# Designing a minibinder against immunity protein Imm1 from Actinosynnema

Target: MEWNLRTRCCAVHSAVAVVTHVGVNVTELVAWYYPGQTVDVELRGPQDVDGVLDDLVRRGEPVAAQLFDRDDPAGPLLTVGVDGPRGRGALCHVDGGEVWIGEGTGGPVRYLMIGLDWDFPANAELPLAVVRAAVHEYARGGGQRPGGLRWRLDRPPRPEVT

Starting binder: RRAKIFHIEVDAEDLPIDPDDPGFLRRHRAGSIPFEKDGKEIAVRVFVAAERESDDKLEFDILIIGVPEELVDDALEAVRENLDDLARLVFRYR

The two are predicted to dock like this:
């Protein structure tokens, strides 16, 4: 078994602000969020989105989900943190290597993401209602970064050559 | 389809981390790695969390989502072969 080194370039890139056309764009959005999950949780409508968010709230502890198009696993990604008991959450949108953190309040927060601790920096915690609305918008927009909140670019630790 | 987490320890001297980036703060990034299936190259979604655990050790927790069960071992090998580039997502190199 050999890995093709020529294509190893995990070159992060380019946020593609994507055009959404009414009635033409079909995405296969799925959520991955619980340990032991072996099948996609499909996000075909608002009820599916609310179902996933309600499941996260019912965990009773800070947890996170990953939402992306199963047919484009290198495409846009939304990480959704939910702390049900506190009514808070956090959002991270990644597209083309651009990492955007939803602007909120508070100190750093930690979510459990399918058994992996996932930290958000300070000033990222949002009211859960804002998180819920943003996830609905993400699902309707086919992966576009939701516009109902402010975002900040989270700069990578390694820019580049000097 | 599987979600798998791999825990990898690396001697800190094996990665040329910039001295101005001590790495003790846990960092998280999402990325992808190339993977071959049926003669076609596909991207596999990965999530990297890493930190310097001590002066001598770096710890990586790497989550892969969506790998077919029959290809999980191949995906692990791909992670190992691409570890330097995955580390660059979270650490500043010299």
């Amino acid at each position: 078994m050999e890995w093709n080194l020529r294509t190893r370039c995990c070159a992060v890139h380019s946020a593609v602000a994507v055009v959404t056309h009414v009635g033409v764009n079909v995405t296969e959005l799925v959520a991955w969020y619980y340990p032991g999950q072996t099948v996609d949780v499909e996000l075909r409508g608002p009820q599916d989105v609310d179902g996933v968010l309600d499941d996260l709230v019912r965990r009773g502890e800070p947890v996170a989900a990953q939402l992306f198009d199963r047919d484009d696993p290198a495409g846009p990604l939304l990480t959704v943190g939910v702390d049900g008991p506190r009514g808070r959450g956090a959002l991270c949108h990644v597209d083309g290597g651009e990492v955007w953190i939803g602007e909120g309040t508070g100190g750093p927060v930690r979510y459990l993401m399918i058994g992996l601790d996932w930290d958000f920096p300070a000033n990222a915690e949002l009211p859960l209602a804002v998180v819920r609305a943003a996830v609905h918008e993400y699902a309707r927009g086919g992966g576009q970064r939701p516009g109902g909140l402010r975002w900040r670019l989270d700069r990578p630790p390694r820019p580049e050559v000097t | 389809r599987r979600a798998k987490i791999f825990h990898i320890e690396v001697d800190a001297e094996d990665l040329p981390i910039d001295p101005d980036d001590p790495g003790f703060l846990r960092r998280h990034r999402a990325g992808s790695i190339p993977f071959e299936k049926d003669g076609k190259e596909i991207a596999v979604r990965v999530f990297v969390a890493a930190e310097r655990e001590s002066d001598d050790k770096l710890e990586f927790d790497i989550l892969i989502i969506g790998v077919p069960e029959e290809l999980v071992d191949d995906a692990l090998e791909a992670v190992r072969e691409n570890l330097d580039d995955l580390a660059r997502l979270v650490f500043r190199y010299r």

Every structure and binding outcome here comes from computation, not experiment.

1. How does the design with E36V, L63I and I65L stack up against the starting binder? It is predicted to fall behind. The binder shifts, and on its fourth strand Ile63 still meets the target's Leu116, while Leu65 keeps Trp32 and Phe68 but loses Gln66. Position 36 makes no lasting contact either way. Altered side-chain branching may spoil the fit, though no swap is isolated.

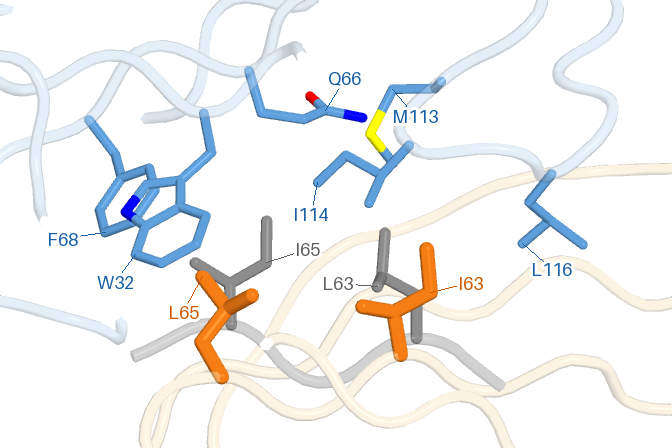
I65L and L63I near the target's Trp32, Gln66, Phe68 and Leu116, with old side chains gray, new ones orange and target residues blue. Throughout, dashed lines are the polar contacts of just the one model drawn; the description keeps to bonds found in a majority of the models.

2. Do I5T, L86F and L89F strengthen the binder's hold? No, predicted binding stays roughly level. Thr5, on the first strand, touches the target's Gly115 as isoleucine did, and helix positions 86 and 89 remain off the interface. The binder moves, losing contact with the target's Trp32 from Arg1 and a salt bridge to its Asp154 from Arg29, at little apparent cost.

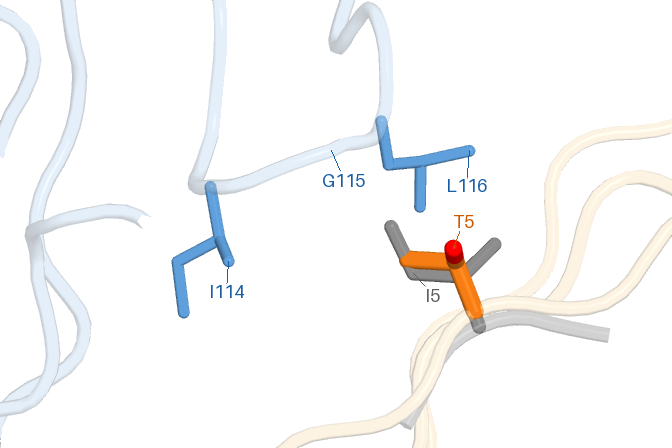
I5T beside the target's Ile114, Gly115 and Leu116.

3. How does I65Y fare against the incumbent, still the starting binder? It fares worse in the prediction. Tyrosine meets the same target residues, Trp32, Gln66 and Phe68, but the binder shifts and its Pro34 reaches the target's Val12. The bulkier ring may suit this largely aromatic patch less well than isoleucine.

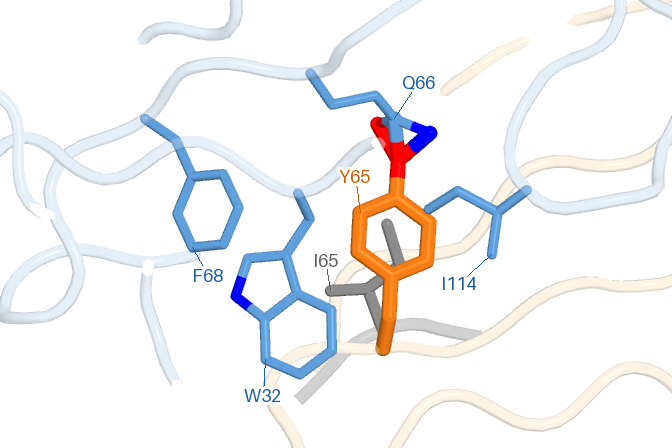
I65Y with the target's Trp32, Gln66 and Phe68.

4. Would binding be better or worse after L89D? Neither, it is expected to be similar. This helix position has no lasting target contact, charged or not. As the binder moves, its Arg45 gains a hydrogen bond to the target's Asp72 backbone, and its Arg29 loses the Asp154 salt bridge.

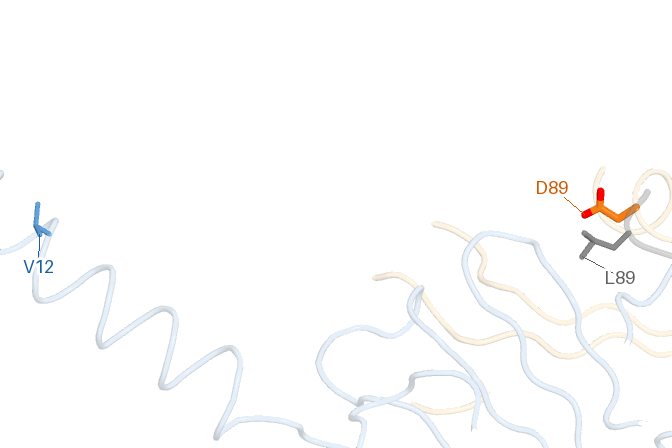
L89D with the target's Val12.

5. With V48F, D61I and L63W, would the complex be more or less stable? Far less stable, by prediction. Previously the binder's Val48 grazed the target's Trp118, while Asp61 and Leu63 lay against its Leu116. Now the binder cannot be placed reliably. Added bulk on these strands is a plausible cause, but the swaps cannot be separated.

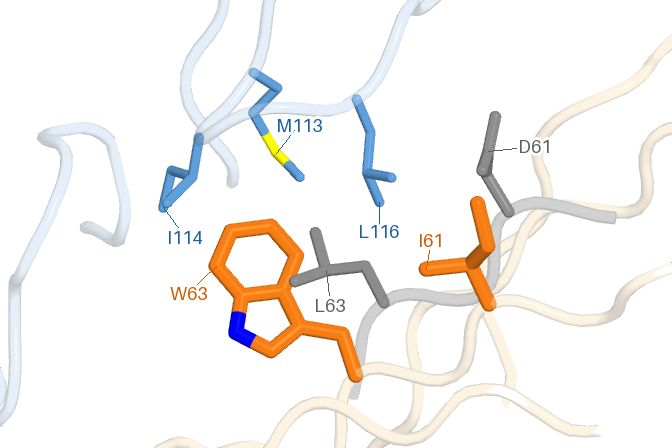
L63W and D61I near the target's Met113, Ile114 and Leu116.

6. Would H28N, A78R and L86I disrupt binding? No, they enhance predicted binding, and this design becomes the incumbent. On the second strand, Asn28 keeps histidine's contact with the target's Trp118 and its hydrogen bond to the Asp119 backbone. In a shifted pose, the binder's Arg26 takes over bonding to the Asp117 backbone. Helix positions 78 and 86 stay off the interface. A compact polar residue may suit this exposed backbone, but the credit belongs to the trio.

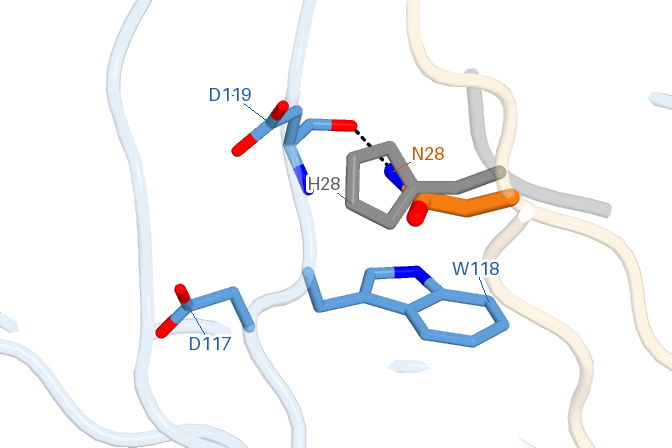
H28N beside the target's Asp117, Trp118 and Asp119.

7. How does S32V stack up against the incumbent? It comes out ahead in the prediction and is carried forward. Serine rested against the target's Pro73, whereas valine only brushes Pro73 and Ala74. Elsewhere, the binder's Leu63 gains the target's Met113 and Leu116, and its Ile65 gains Phe68. Valine favors strands, so it may help by steadying the sheet.

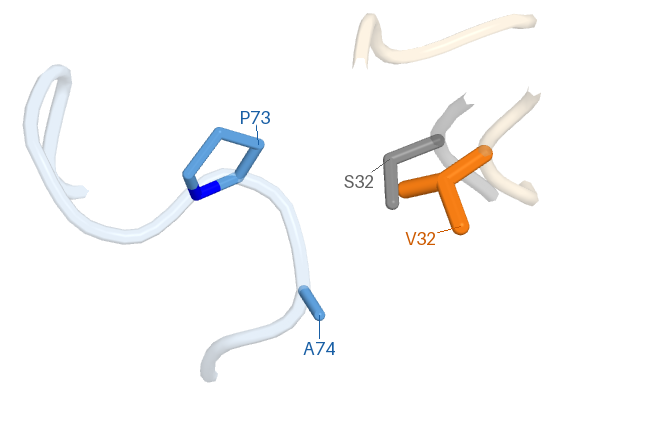
S32V near the target's Pro73 and Ala74.

8. Do R29Y, L63F and R92L strengthen the hold? No, modelled binding weakens. The binder shifts, and second-strand position 29 trades its Asp154 salt bridge and Arg155 backbone hydrogen bond for the target's Cys9. Phe63 adds the target's Trp32 to its contacts. Loop position 92 gives up a salt bridge to the target's Glu160 and settles against Pro156 and Pro157. The new contacts may not repay the lost charge pairs.

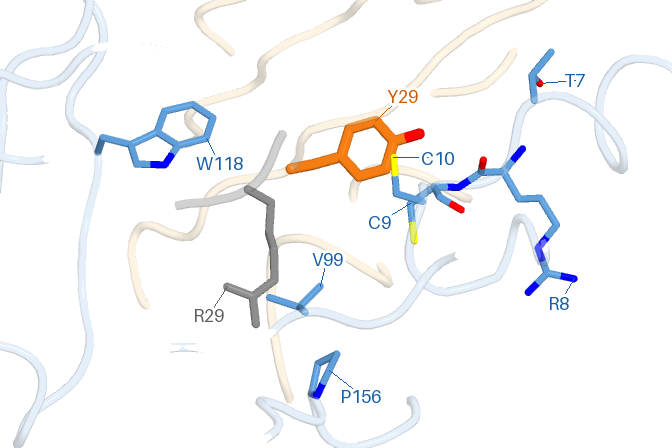
R29Y with the target's Cys9, Val99, Trp118 and Pro156.

9. How does L63F fare alone? Far worse, according to the prediction. Phenylalanine touches the target's Met113, Ile114 and Leu116, as leucine did, but the binder is displaced. Its Arg1 loses a salt bridge to Asp40, Ala43 leaves Pro73, and Arg45 loses a hydrogen bond to the Pro76 backbone. The ring seems too large to sit here without disturbing distant contacts.

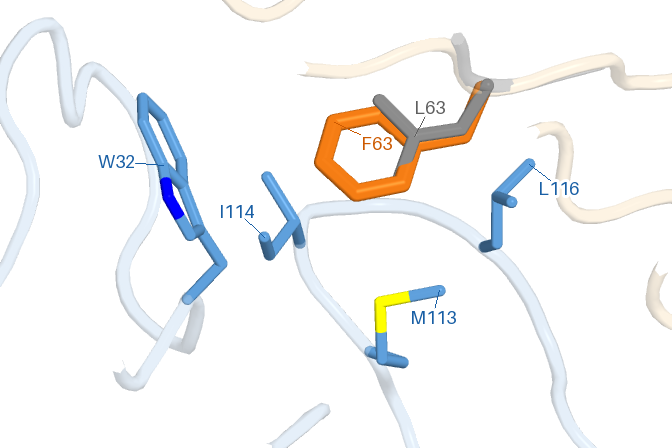
L63F near the target's Met113, Ile114 and Leu116, with the old binder laid onto the new pose.

10. Would binding be better or worse after R1M? Worse, the prediction suggests. At the binder's tip, Arg1 made a salt bridge with the target's Asp40 and a backbone-to-backbone hydrogen bond with Thr38. Uncharged methionine makes neither and leans on the target's Trp32. The binder also shifts, and its Arg27 leaves Pro157, so the cost may not be purely local.

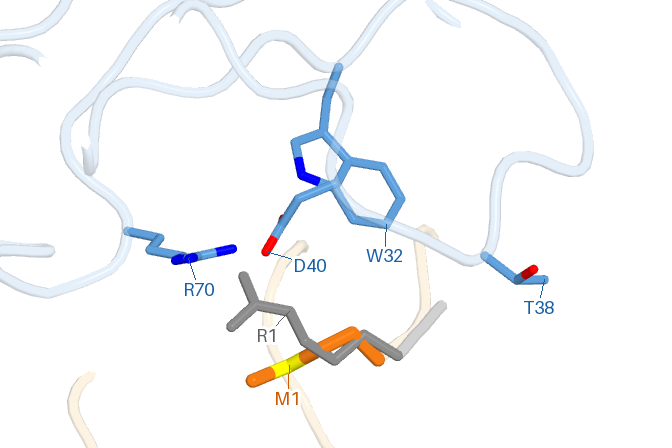
R1M near the target's Trp32, Thr38 and Asp40.

11. With I64V, would the complex be more or less stable? It is predicted to be more stable, giving a new incumbent. Neither side chain at this fourth-strand position makes lasting target contact. The binder's Arg29 gains the target's Val99, while Ala49 loses Leu116 and Leu63 loses Met113. These contacts do not readily explain the gain.

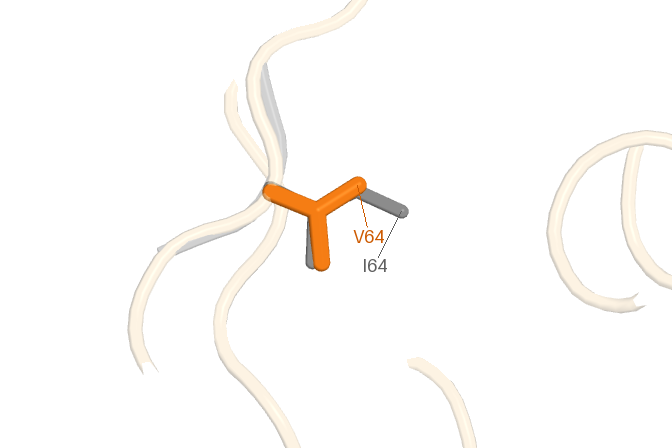
I64V, with no target residue close enough to draw.

12. Would R1M disrupt binding in this new incumbent? No, predicted binding looks about the same, and the swap is not kept. Methionine again exchanges the target's Thr38 and Asp40 for Trp32, but this time the binder stays in place. The salt bridge therefore seems dispensable in some settings.

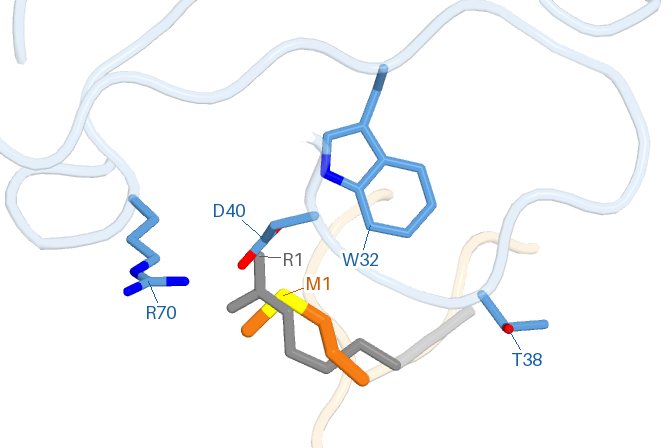
R1M with the target's Trp32, Thr38 and Asp40.

13. How does the design with R1S, R26Q and R88T stack up? It is predicted to fall far behind. Ser1 merely skims the target around Thr38 and Asp40. Gln26, in a loop, loses arginine's salt bridge to the target's Asp119 and hydrogen bond to the Asp117 backbone. Helix position 88 stays off the interface. The binder shifts, and although its Arg27 picks up Asp119, Arg29 loses Asp154. Removing several positive charges may loosen the hold on these acidic sites.

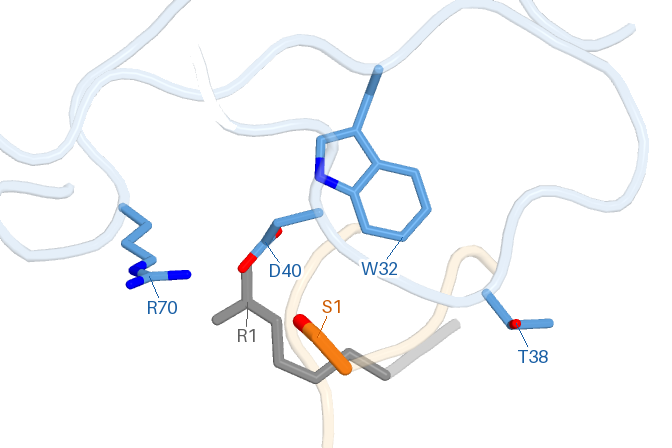
R1S near the target's Trp32, Thr38 and Asp40.

14. Does R29Y alone strengthen the hold? No, computed binding gets weaker. Arginine lay against the target's Val99 and paired with Asp154, whereas tyrosine only grazes Trp118. The binder moves, and its Arg26 loses the hydrogen bond to the Asp117 backbone. Arginine's reach and charge probably suit this spot better than a neutral ring.

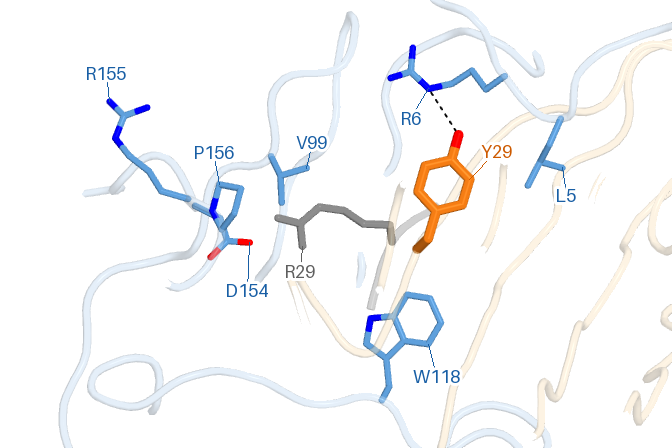
R29Y with the target's Val99, Trp118 and Asp154.

15. How does L63F fare against the current incumbent? It fares far worse in the prediction. The binder's Leu63 nestled against the target's Ile114 and Leu116, but with phenylalanine no dependable arrangement emerges. Excess bulk is again the likely reason.

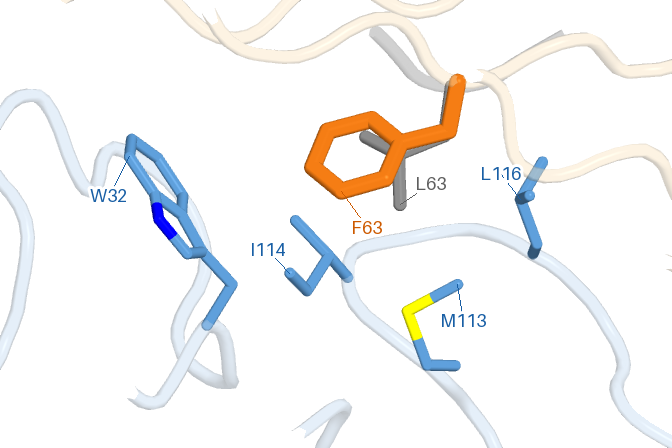
L63F near the target's Met113, Ile114 and Leu116.

The best design comes from step 11 and carries H28N, S32V, I64V, A78R and L86I. It is predicted to bind far better than the starting binder, with a confidently modelled interface.

Final binder: RRAKIFHIEVDAEDLPIDPDDPGFLRRNRAGVIPFEKDGKEIAVRVFVAAERESDDKLEFDILVIGVPEELVDDALERVRENLDDIARLVFRYR

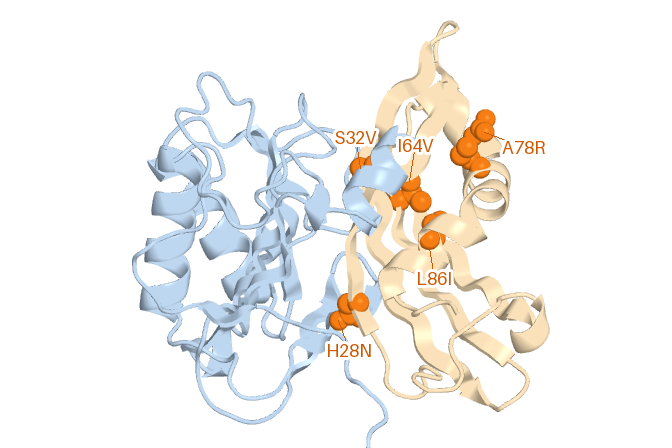
The final complex, with the target pale blue, the binder pale orange and side chains that differ from the start as orange spheres.

The predictions favor a nonpolar center with branched side chains: binder Leu63 against the target's Ile114 and Leu116, and Ile65 against its Trp32. Binder Phe47 lies against the target's Gln66, Leu77, Met113 and Trp118, and Arg45 bonds to the backbone of its loop from Asp72 to Pro76, though neither was varied.

Around that center, they favor binder Arg26 and a compact polar Asn28 facing the target's Asp117 to Asp119, and Arg29 facing its Asp154. Binder Arg1 pairs with Asp40 but is sometimes replaceable. Valine is preferred at binder positions 32 and 64, probably for indirect reasons. The predictions argue against aromatic rings at 29, 63 and 65, and against stripping several arginines at once.